Side-chain edits in a nanobody modelled against a DUF503 protein

The target was a DUF503 domain-containing protein from Candidatus Glassbacteria, and the sequence used may represent one domain of it. The site consisted of an exposed strand edge and one face of a neighbouring helix.

Target sequence: MVIGVCTFDLYLAGIHSLKAKRGVLKRLKARIISKFNVSVAEVGAQDSWQRSRLAVAVVSNEQRFANQVLSKVSELVVSNGEVALIDQEMTFF

Starting binder, a 124-residue nanobody (VHH): QVQLQESGGGLVQTGGSLRLSCKASGRTISLYAIAWSRQAPGKQREFVASIELLSGMRYYSGSVKGRFTVSRDNAKETVYLQMNDLKPEDSAVYYCAAHRPGSDYVGGLDAEYWGRGTQVTVSS

Predicted starting complex, target first:
Amino acid sequence: MVIGVCTFDLYLAGIHSLKAKRGVLKRLKARIISKFNVSVAEVGAQDSWQRSRLAVAVVSNEQRFANQVLSKVSELVVSNGEVALIDQEMTFF
Amino acid sequence: QVQLQESGGGLVQTGGSLRLSCKASGRTISLYAIAWSRQAPGKQREFVASIELLSGMRYYSGSVKGRFTVSRDNAKETVYLQMNDLKPEDSAVYYCAAHRPGSDYVGGLDAEYWGRGTQVTVSS
């Protein structure tokens, strides 16, 4: 059994309220969940209007498959027009 | 042809730090991921951390996340493993290895090229 986790440090340009930030993250999380069988949560920077850290987790029997899924999630995040990706890291348990 | 040389191993007390270096050279080295693995006596070799030299994407084993950091200096053709808060369980021979990243890339245990290894010993 393998659990893969990718963390994404995000910048949300032009966001000036927590309500606006929550809207952007809700849409991003919904897109991720609709395309991938993964868990998604904000795990840092909750009090910032313009920053967020998201974690995405996948369980698999194969580390290769977990890596493939998380890499595709990363591509989706990068292509999102409402966030900029500052940093990302993958961890496999 | 890729050449790999580890350095920086040694003896350190529990809670201490070491920085390992992997000099990684070759005509197409930038297309590779450099992975750190380790093997303690009587145990299977295990993945520690890796970095893709072109993209800078970093990968970690959960056992070292938060304590170890992998980084690169492409101008020096060197990958580093910063090991903080070391524990006796981290004692092992540490190897760097090179392989092309891709859908099969996880951990580097089947890498095309391997270094000779450097011993890390963490004492109580």

All structures and binding effects described here were computed rather than measured. Residues are numbered sequentially along each chain, without an antibody numbering scheme. Each variant was made from the best design up to that point, called the parent, and compared with it.

In the starting model, binder residues Arg58 in CDR2 and Tyr60 and Gly62 in the framework formed backbone hydrogen bonds with the target strand at Met90 and Phe92. CDR3 lay against the target helix at Gln63, Arg64, Asn67 and Gln68.

With Met57Leu, Ser103Pro and Asp104Ser, the binder was predicted to bind about as well as before. Leu57 kept the methionine's contacts with target Gln88 and Met90. Ser104 gave up the salt bridge to target Arg64 but hydrogen-bonded to it through the backbone, and Pro103 added a backbone hydrogen bond to target Asn67. These gains and losses may have cancelled, and the parent was retained.

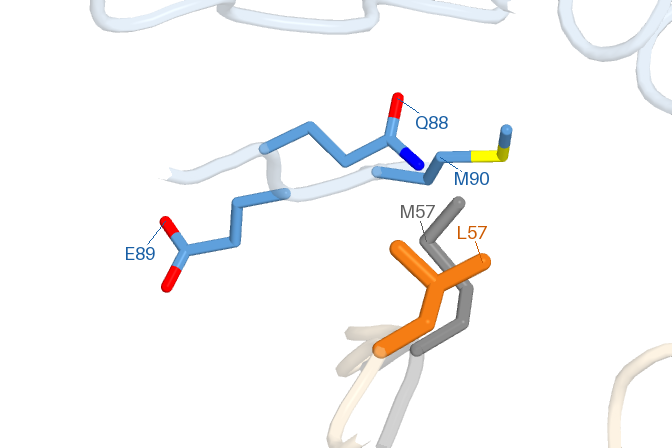
Met57Leu is shown with target Gln88, Glu89 and Met90, with the old side chain gray, the new one orange and the target's residues blue. Dashes in these pictures mark polar contacts in a single prediction; a bond that most other predictions lack is treated as absent in the text.

When Tyr59Trp and Asp104Gly were tried, modelled binding dropped. Tyr59 had rested against target Met90 and Phe92, and Asp104 had paired with target Arg64. The variant could not be placed reliably, so its contacts were unknown. The larger ring may have fitted the hydrophobic patch poorly, or glycine may have loosened CDR3 while removing its charge pair.

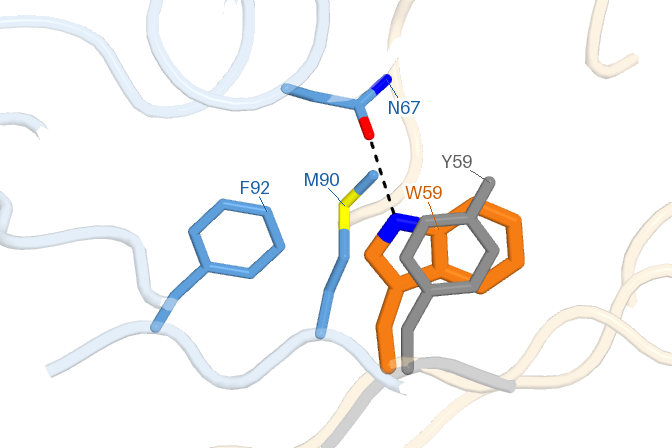
Tyr59Trp is shown with target Asn67, Met90 and Phe92.

For Arg58Tyr with Val106Leu, predicted affinity worsened. Arg58 had formed salt bridges with target Asp87 and Glu89, while Val106 had touched target Gln63, Asn67 and Phe92. No dependable complex emerged. A neutral tyrosine cannot supply those salt bridges, which offered a likely explanation, although the leucine may also have contributed.

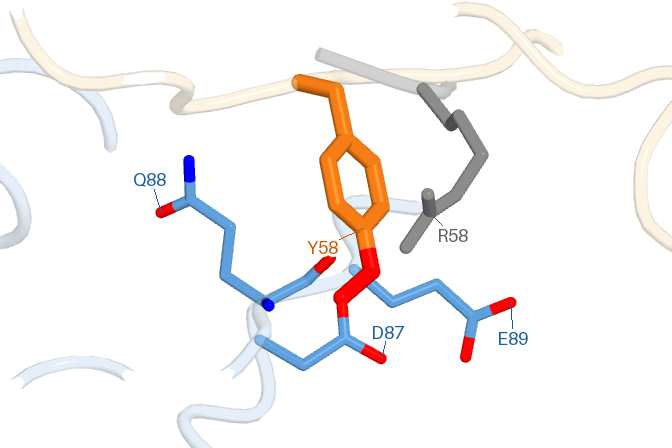
Arg58Tyr is shown with target Asp87, Gln88 and Glu89.

Tyr59Asp and Asp104Tyr on the binder brought computed binding below that of the parent. The bound arrangement was uncertain, but both edits opposed the earlier chemistry. One put a carboxylate where a ring had covered target Met90 and Phe92, and the other removed the carboxylate facing target Arg64.

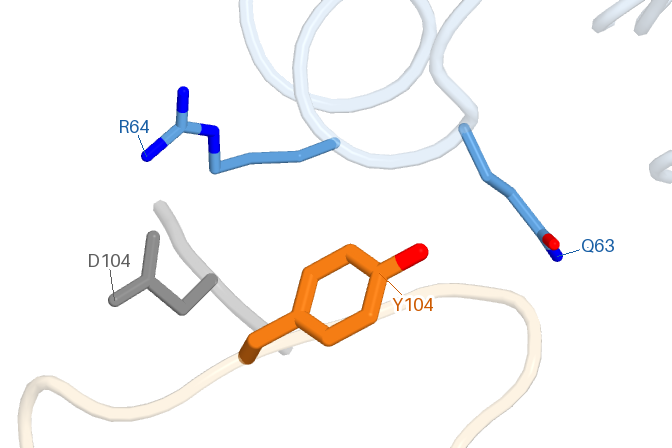
Asp104Tyr is shown with target Gln63 and Arg64, with the variant laid onto the parent's pose.

Together, Arg58Asn, Ser103Ala and Asp104Val were predicted to disfavor binding. They removed the charges that had paired with target Asp87, Glu89 and Arg64, and trimmed the serine beside target Gln68. The model found no convincing placement, possibly because electrostatic attraction was weakened at the strand and the helix at once.

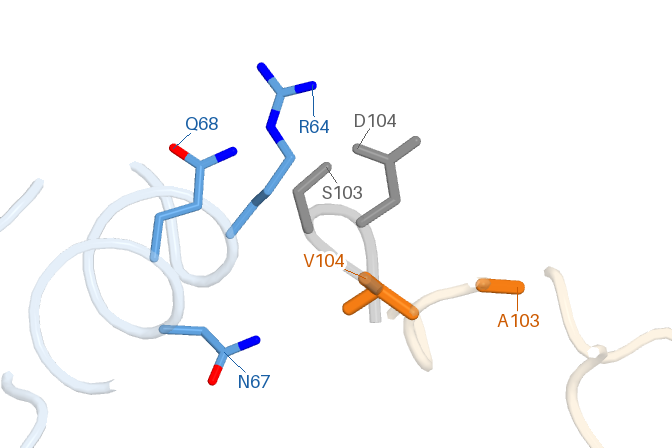
Asp104Val and Ser103Ala are shown with target Arg64, Asn67 and Gln68, with the variant laid onto the parent's pose.

In silico, the Arg58Gln variant's affinity declined relative to the parent. Glutamine is long and polar but uncharged, and with this edit alone the binder no longer docked reliably. This suggested that the positive charge beside target Asp87 and Glu89 helped to hold CDR2 on the strand.

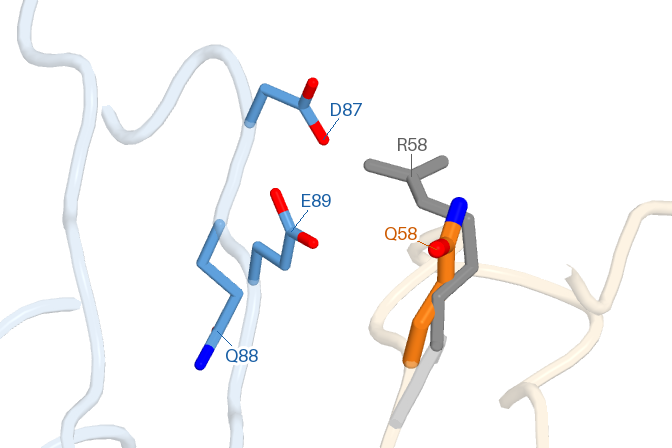
Arg58Gln is shown with target Asp87, Gln88 and Glu89.

As for Met57Arg, the binder ended up with weaker predicted binding. Methionine had lain against target Gln88 and Met90, a partly nonpolar surface that may have been ill suited to a charged guanidinium group. The variant gave no trustworthy structure against which to check this.

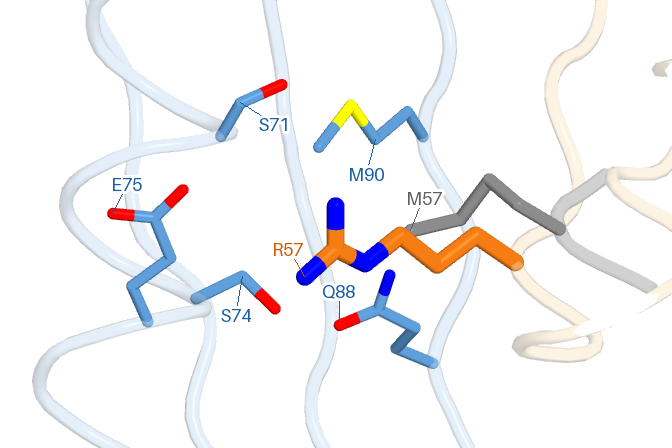
Met57Arg is shown with target Ser71, Ser74, Glu75, Gln88 and Met90.

Gly107Ile was tried, and modelled binding rose sharply. Glycine had made no consistent contact, whereas Ile107 packed against target Phe92 and formed a backbone hydrogen bond to target Gln63. Nearby, binder Ser103 gained contact with target Asn67 and a backbone hydrogen bond to Gln68, while binder Asp104 lost its packing against target Arg64. The branched side chain probably both covered the aromatic ring and restricted the loop's motion. This variant became the parent.

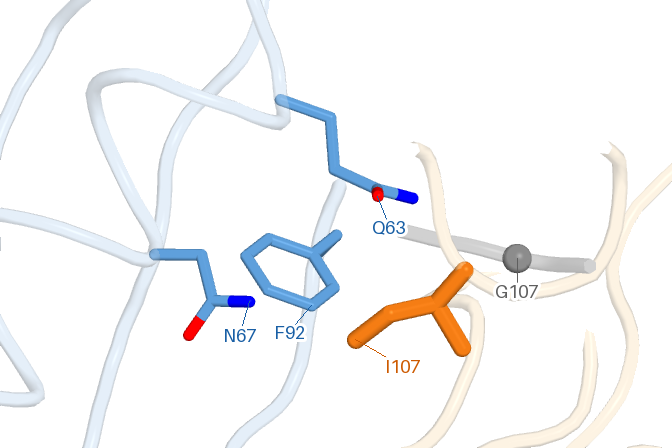
Gly107Ile is shown with target Gln63, Asn67 and Phe92.

With Tyr59Phe and Asp110Asn, predicted affinity worsened greatly. Phe59 still met target Met90 and Phe92, but Asn110 lost the salt bridge that Asp110 made with target Arg64 in the parent. The backbone hydrogen bond from binder Ile107 to target Gln63 also disappeared. The lost charge seemed the likelier cause, though the missing tyrosine hydroxyl was not tested separately.

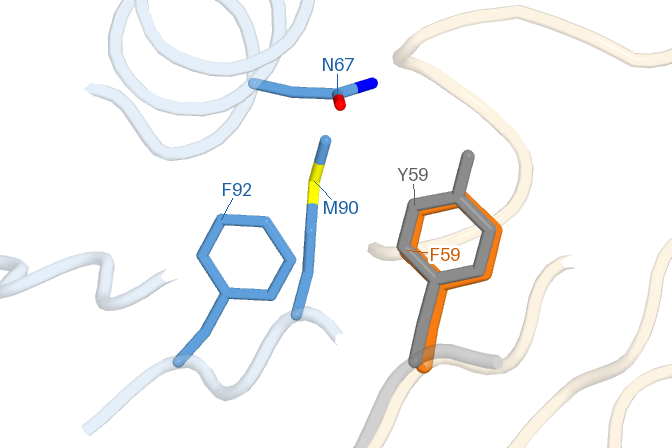
Tyr59Phe is shown with target Asn67, Met90 and Phe92.

Met57Phe, Ser103Ala and Val106Ile on the binder raised computed binding above that of the parent. Met57 had contacted target Gln88, Glu89 and Met90, whereas Phe57 lay along the strand at Leu85, Asp87 and Gln88. Ile106 packed against target Arg64, which valine had only grazed in this parent. Ala103 stayed against target Gln68 but lost the hydrogen bond to it and the contact with Asn67, and binder Ile107 lost its bond to target Gln63. Better nonpolar packing may have outweighed these losses. All three edits were carried forward.

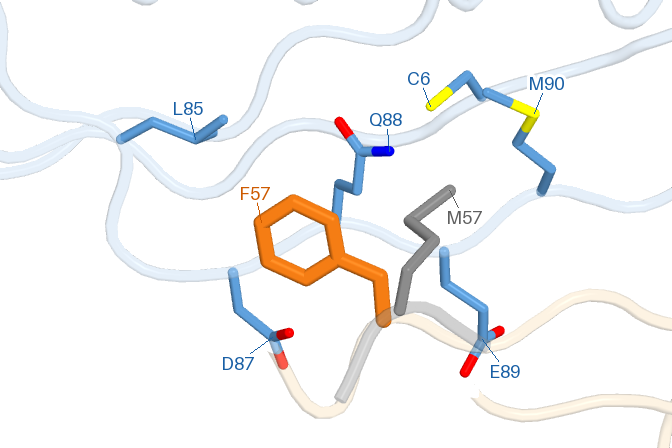
Met57Phe is shown with target Cys6, Leu85, Asp87, Gln88, Glu89 and Met90.

Tyr59Leu, within CDR2, was predicted to disfavor binding strongly. Leucine still touched target Met90 and Phe92, but binder Ile107 no longer reached Phe92. Hydrophobicity alone therefore appeared insufficient at position 59, where the flat tyrosine ring may have helped to organize the packing around that target residue.

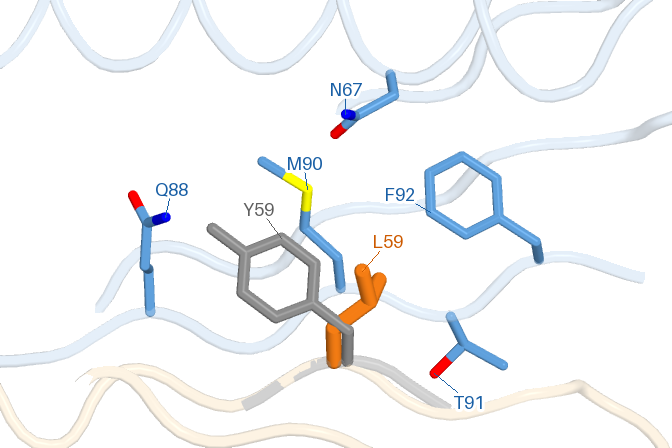
Tyr59Leu is shown with target Asn67, Gln88, Met90, Thr91 and Phe92.

In silico, the affinity of the variant carrying Gly102His and Tyr105Leu improved over the parent. His102 lost the glycine's backbone hydrogen bond to target Asn67, but Leu105 formed one where tyrosine had only brushed target Arg64 and Asn67. Binder Asp104 gained a salt bridge with target Arg64, and backbone hydrogen bonds appeared from binder Arg58 to target Gln88 and from binder Ile107 to target Gln63. Since neither new side chain packed appreciably against the target, the benefit probably came through the shape of the loop. Both edits were kept in the new parent.

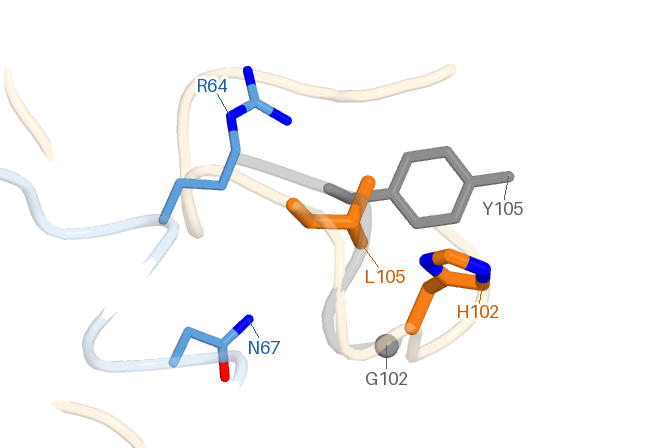
Tyr105Leu and Gly102His are shown with target Arg64 and Asn67.

With Phe57Trp and Arg58Glu, the binder ended up binding far worse in the prediction. No credible docking remained. Glutamate placed a negative charge where arginine had paired with target Asp87 and Glu89, making repulsion a plausible cause. Whether tryptophan could replace phenylalanine against target Leu85 was left unresolved.

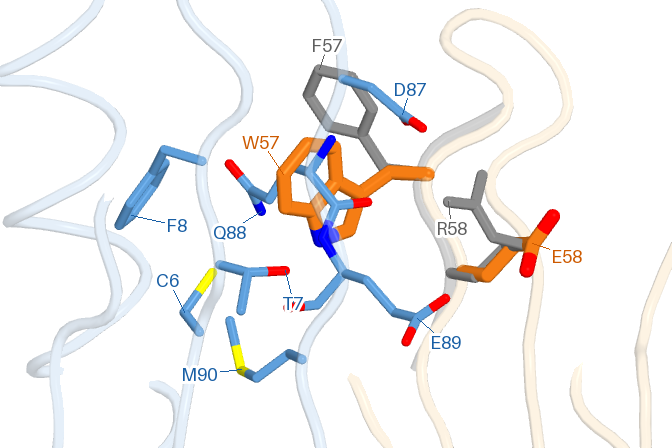
Phe57Trp and Arg58Glu are shown with target Cys6, Thr7, Phe8, Asp87, Gln88, Glu89 and Met90, with the variant laid onto the parent's pose.

When Leu105Asp was tried, modelled binding fell steeply. Asp105 lost the backbone hydrogen bond to target Asn67 and formed no salt bridge with nearby Arg64. Binder Asp104 lost its own bridge to that arginine, and binder Ala103 and Arg58 lost backbone bonds to target Asn67 and Gln88, respectively. A new contact between binder Ile106 and target Met90 did not compensate. Adjacent carboxylates may have distorted the loop.

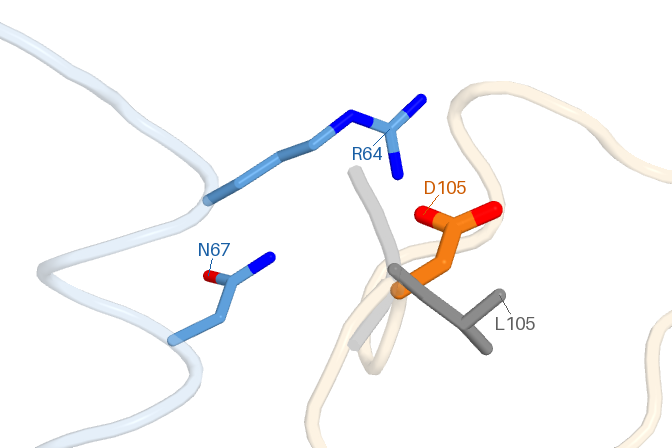
Leu105Asp is shown with target Arg64 and Asn67.

For Arg58Met with Ile107Arg, predicted affinity worsened markedly. The edits removed the charge facing target Asp87 and Glu89 and introduced one where isoleucine had nestled among target Gln63, Asn67 and Phe92. Either could have been damaging, and the modelled complex was too uncertain to reveal new contacts.

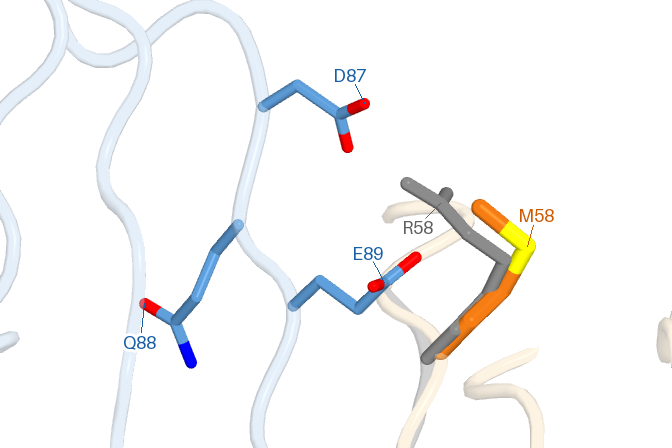
Arg58Met is shown with target Asp87, Gln88 and Glu89, with the variant laid onto the parent's pose.

Ile106Leu and Ile107Asn on the binder lowered computed binding relative to the parent. Residue 106 shifted from target Arg64 to Gln63, and Asn107 held none of the isoleucine's contacts. Backbone hydrogen bonds from binder Ala103 and Leu105 to target Asn67, and from binder Arg58 to target Gln88, were also lost. A polar amide was probably a poor partner for target Phe92, although its effect was not isolated.

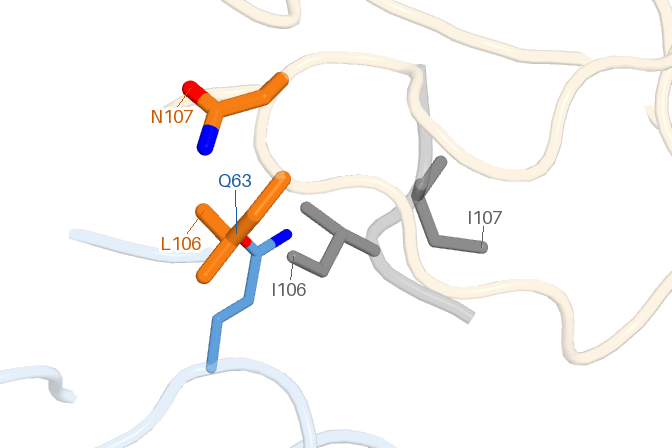
Ile107Asn and Ile106Leu are shown with target Gln63, with the parent laid onto the variant's pose.

Phe57Leu and Ile107Lys, within the binding loops, were predicted to disfavor binding heavily. Leu57 contacted target Gln88 and Met90 but did not reach Leu85 or Asp87, and Lys107 made no lasting contact. Binder Tyr59 gained packing against target Phe92, but binder Ala103 and Asp104 lost backbone hydrogen bonds to the helix, and binder Lys65 came near the like charge of target Arg53. Loss of nonpolar anchoring in both loops may have let the binder shift.

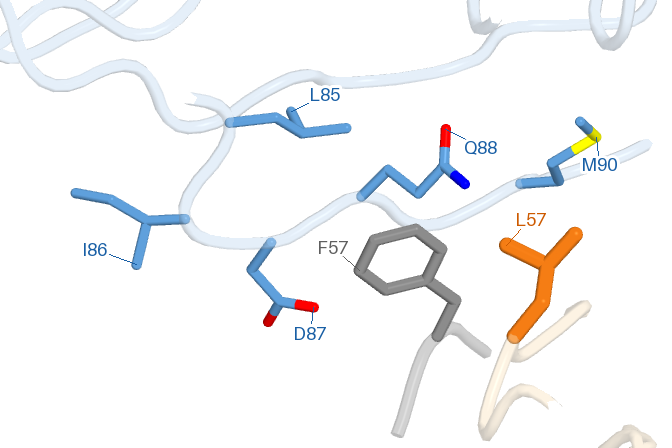
Phe57Leu is shown with target Leu85, Ile86, Asp87, Gln88 and Met90.

In silico, the affinity of the variant combining Phe57Met, Asp104Gly and Leu105Tyr declined far below that of the parent. Met57 returned to target Gln88, Glu89 and Met90. Gly104 kept the backbone bond to target Arg64 but lost the salt bridge and a hydrogen bond to target Gln68, while Tyr105 only skimmed the helix. Binder Ala103 and Ile107 also lost interactions with target Asn67. The decline could not be assigned to any single edit.

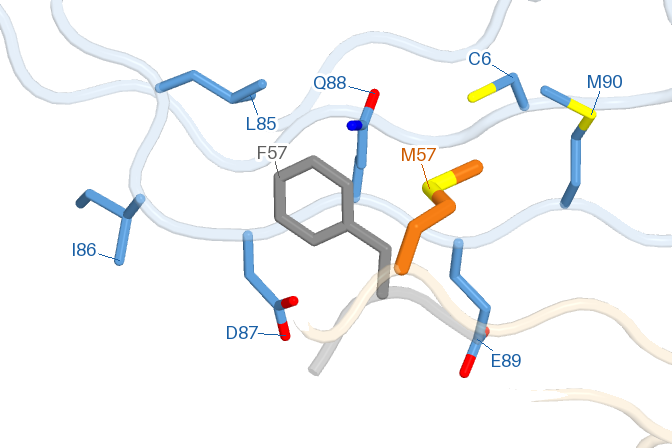
Phe57Met is shown with target Cys6, Leu85, Ile86, Asp87, Gln88, Glu89 and Met90.

The best design overall carried Met57Phe, Gly102His, Ser103Ala, Tyr105Leu, Val106Ile and Gly107Ile. It was predicted to bind far better than the starting nanobody, and its interface was modelled with confidence.

Final sequence: QVQLQESGGGLVQTGGSLRLSCKASGRTISLYAIAWSRQAPGKQREFVASIELLSGFRYYSGSVKGRFTVSRDNAKETVYLQMNDLKPEDSAVYYCAAHRPHADLIIGLDAEYWGRGTQVTVSS

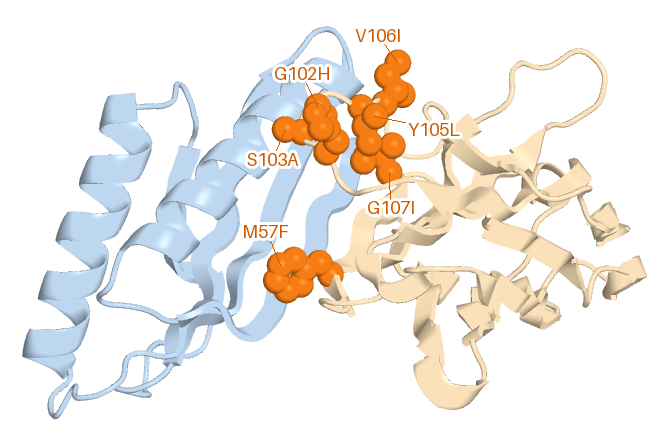
The whole final complex is shown with the target pale blue, the binder pale orange and the side chains that differ from the start as orange spheres.

Along the target strand, the predictions favored backbone pairing through binder Arg58, Tyr60 and Gly62, supported by positive charge. Arg58 faced target Asp87 and Glu89, and binder Lys65 also paired with Glu89. Every variant that replaced Arg58 fared worse. The favored nonpolar contacts came from binder Phe57 against target Leu85, binder Tyr59 against target Met90, and binder Ile107, alongside framework Phe47, against target Phe92. Of the retained edits, only Gly107Ile was shown to improve predicted binding on its own.

At the helix, the predictions favored a CDR3 that presented its backbone to target Gln63, Arg64 and Asn67, with aliphatic side chains at binder positions 105 to 107 and aspartates at 104 and 110 paired with Arg64. They argued against a neutral or acidic residue at binder position 58, arginine at 57, leucine in place of Tyr59 and aspartate at 105. On the evidence of combined edits, they also disfavored polar or charged side chains at 107, glycine at 104 and loss of the charge at 110.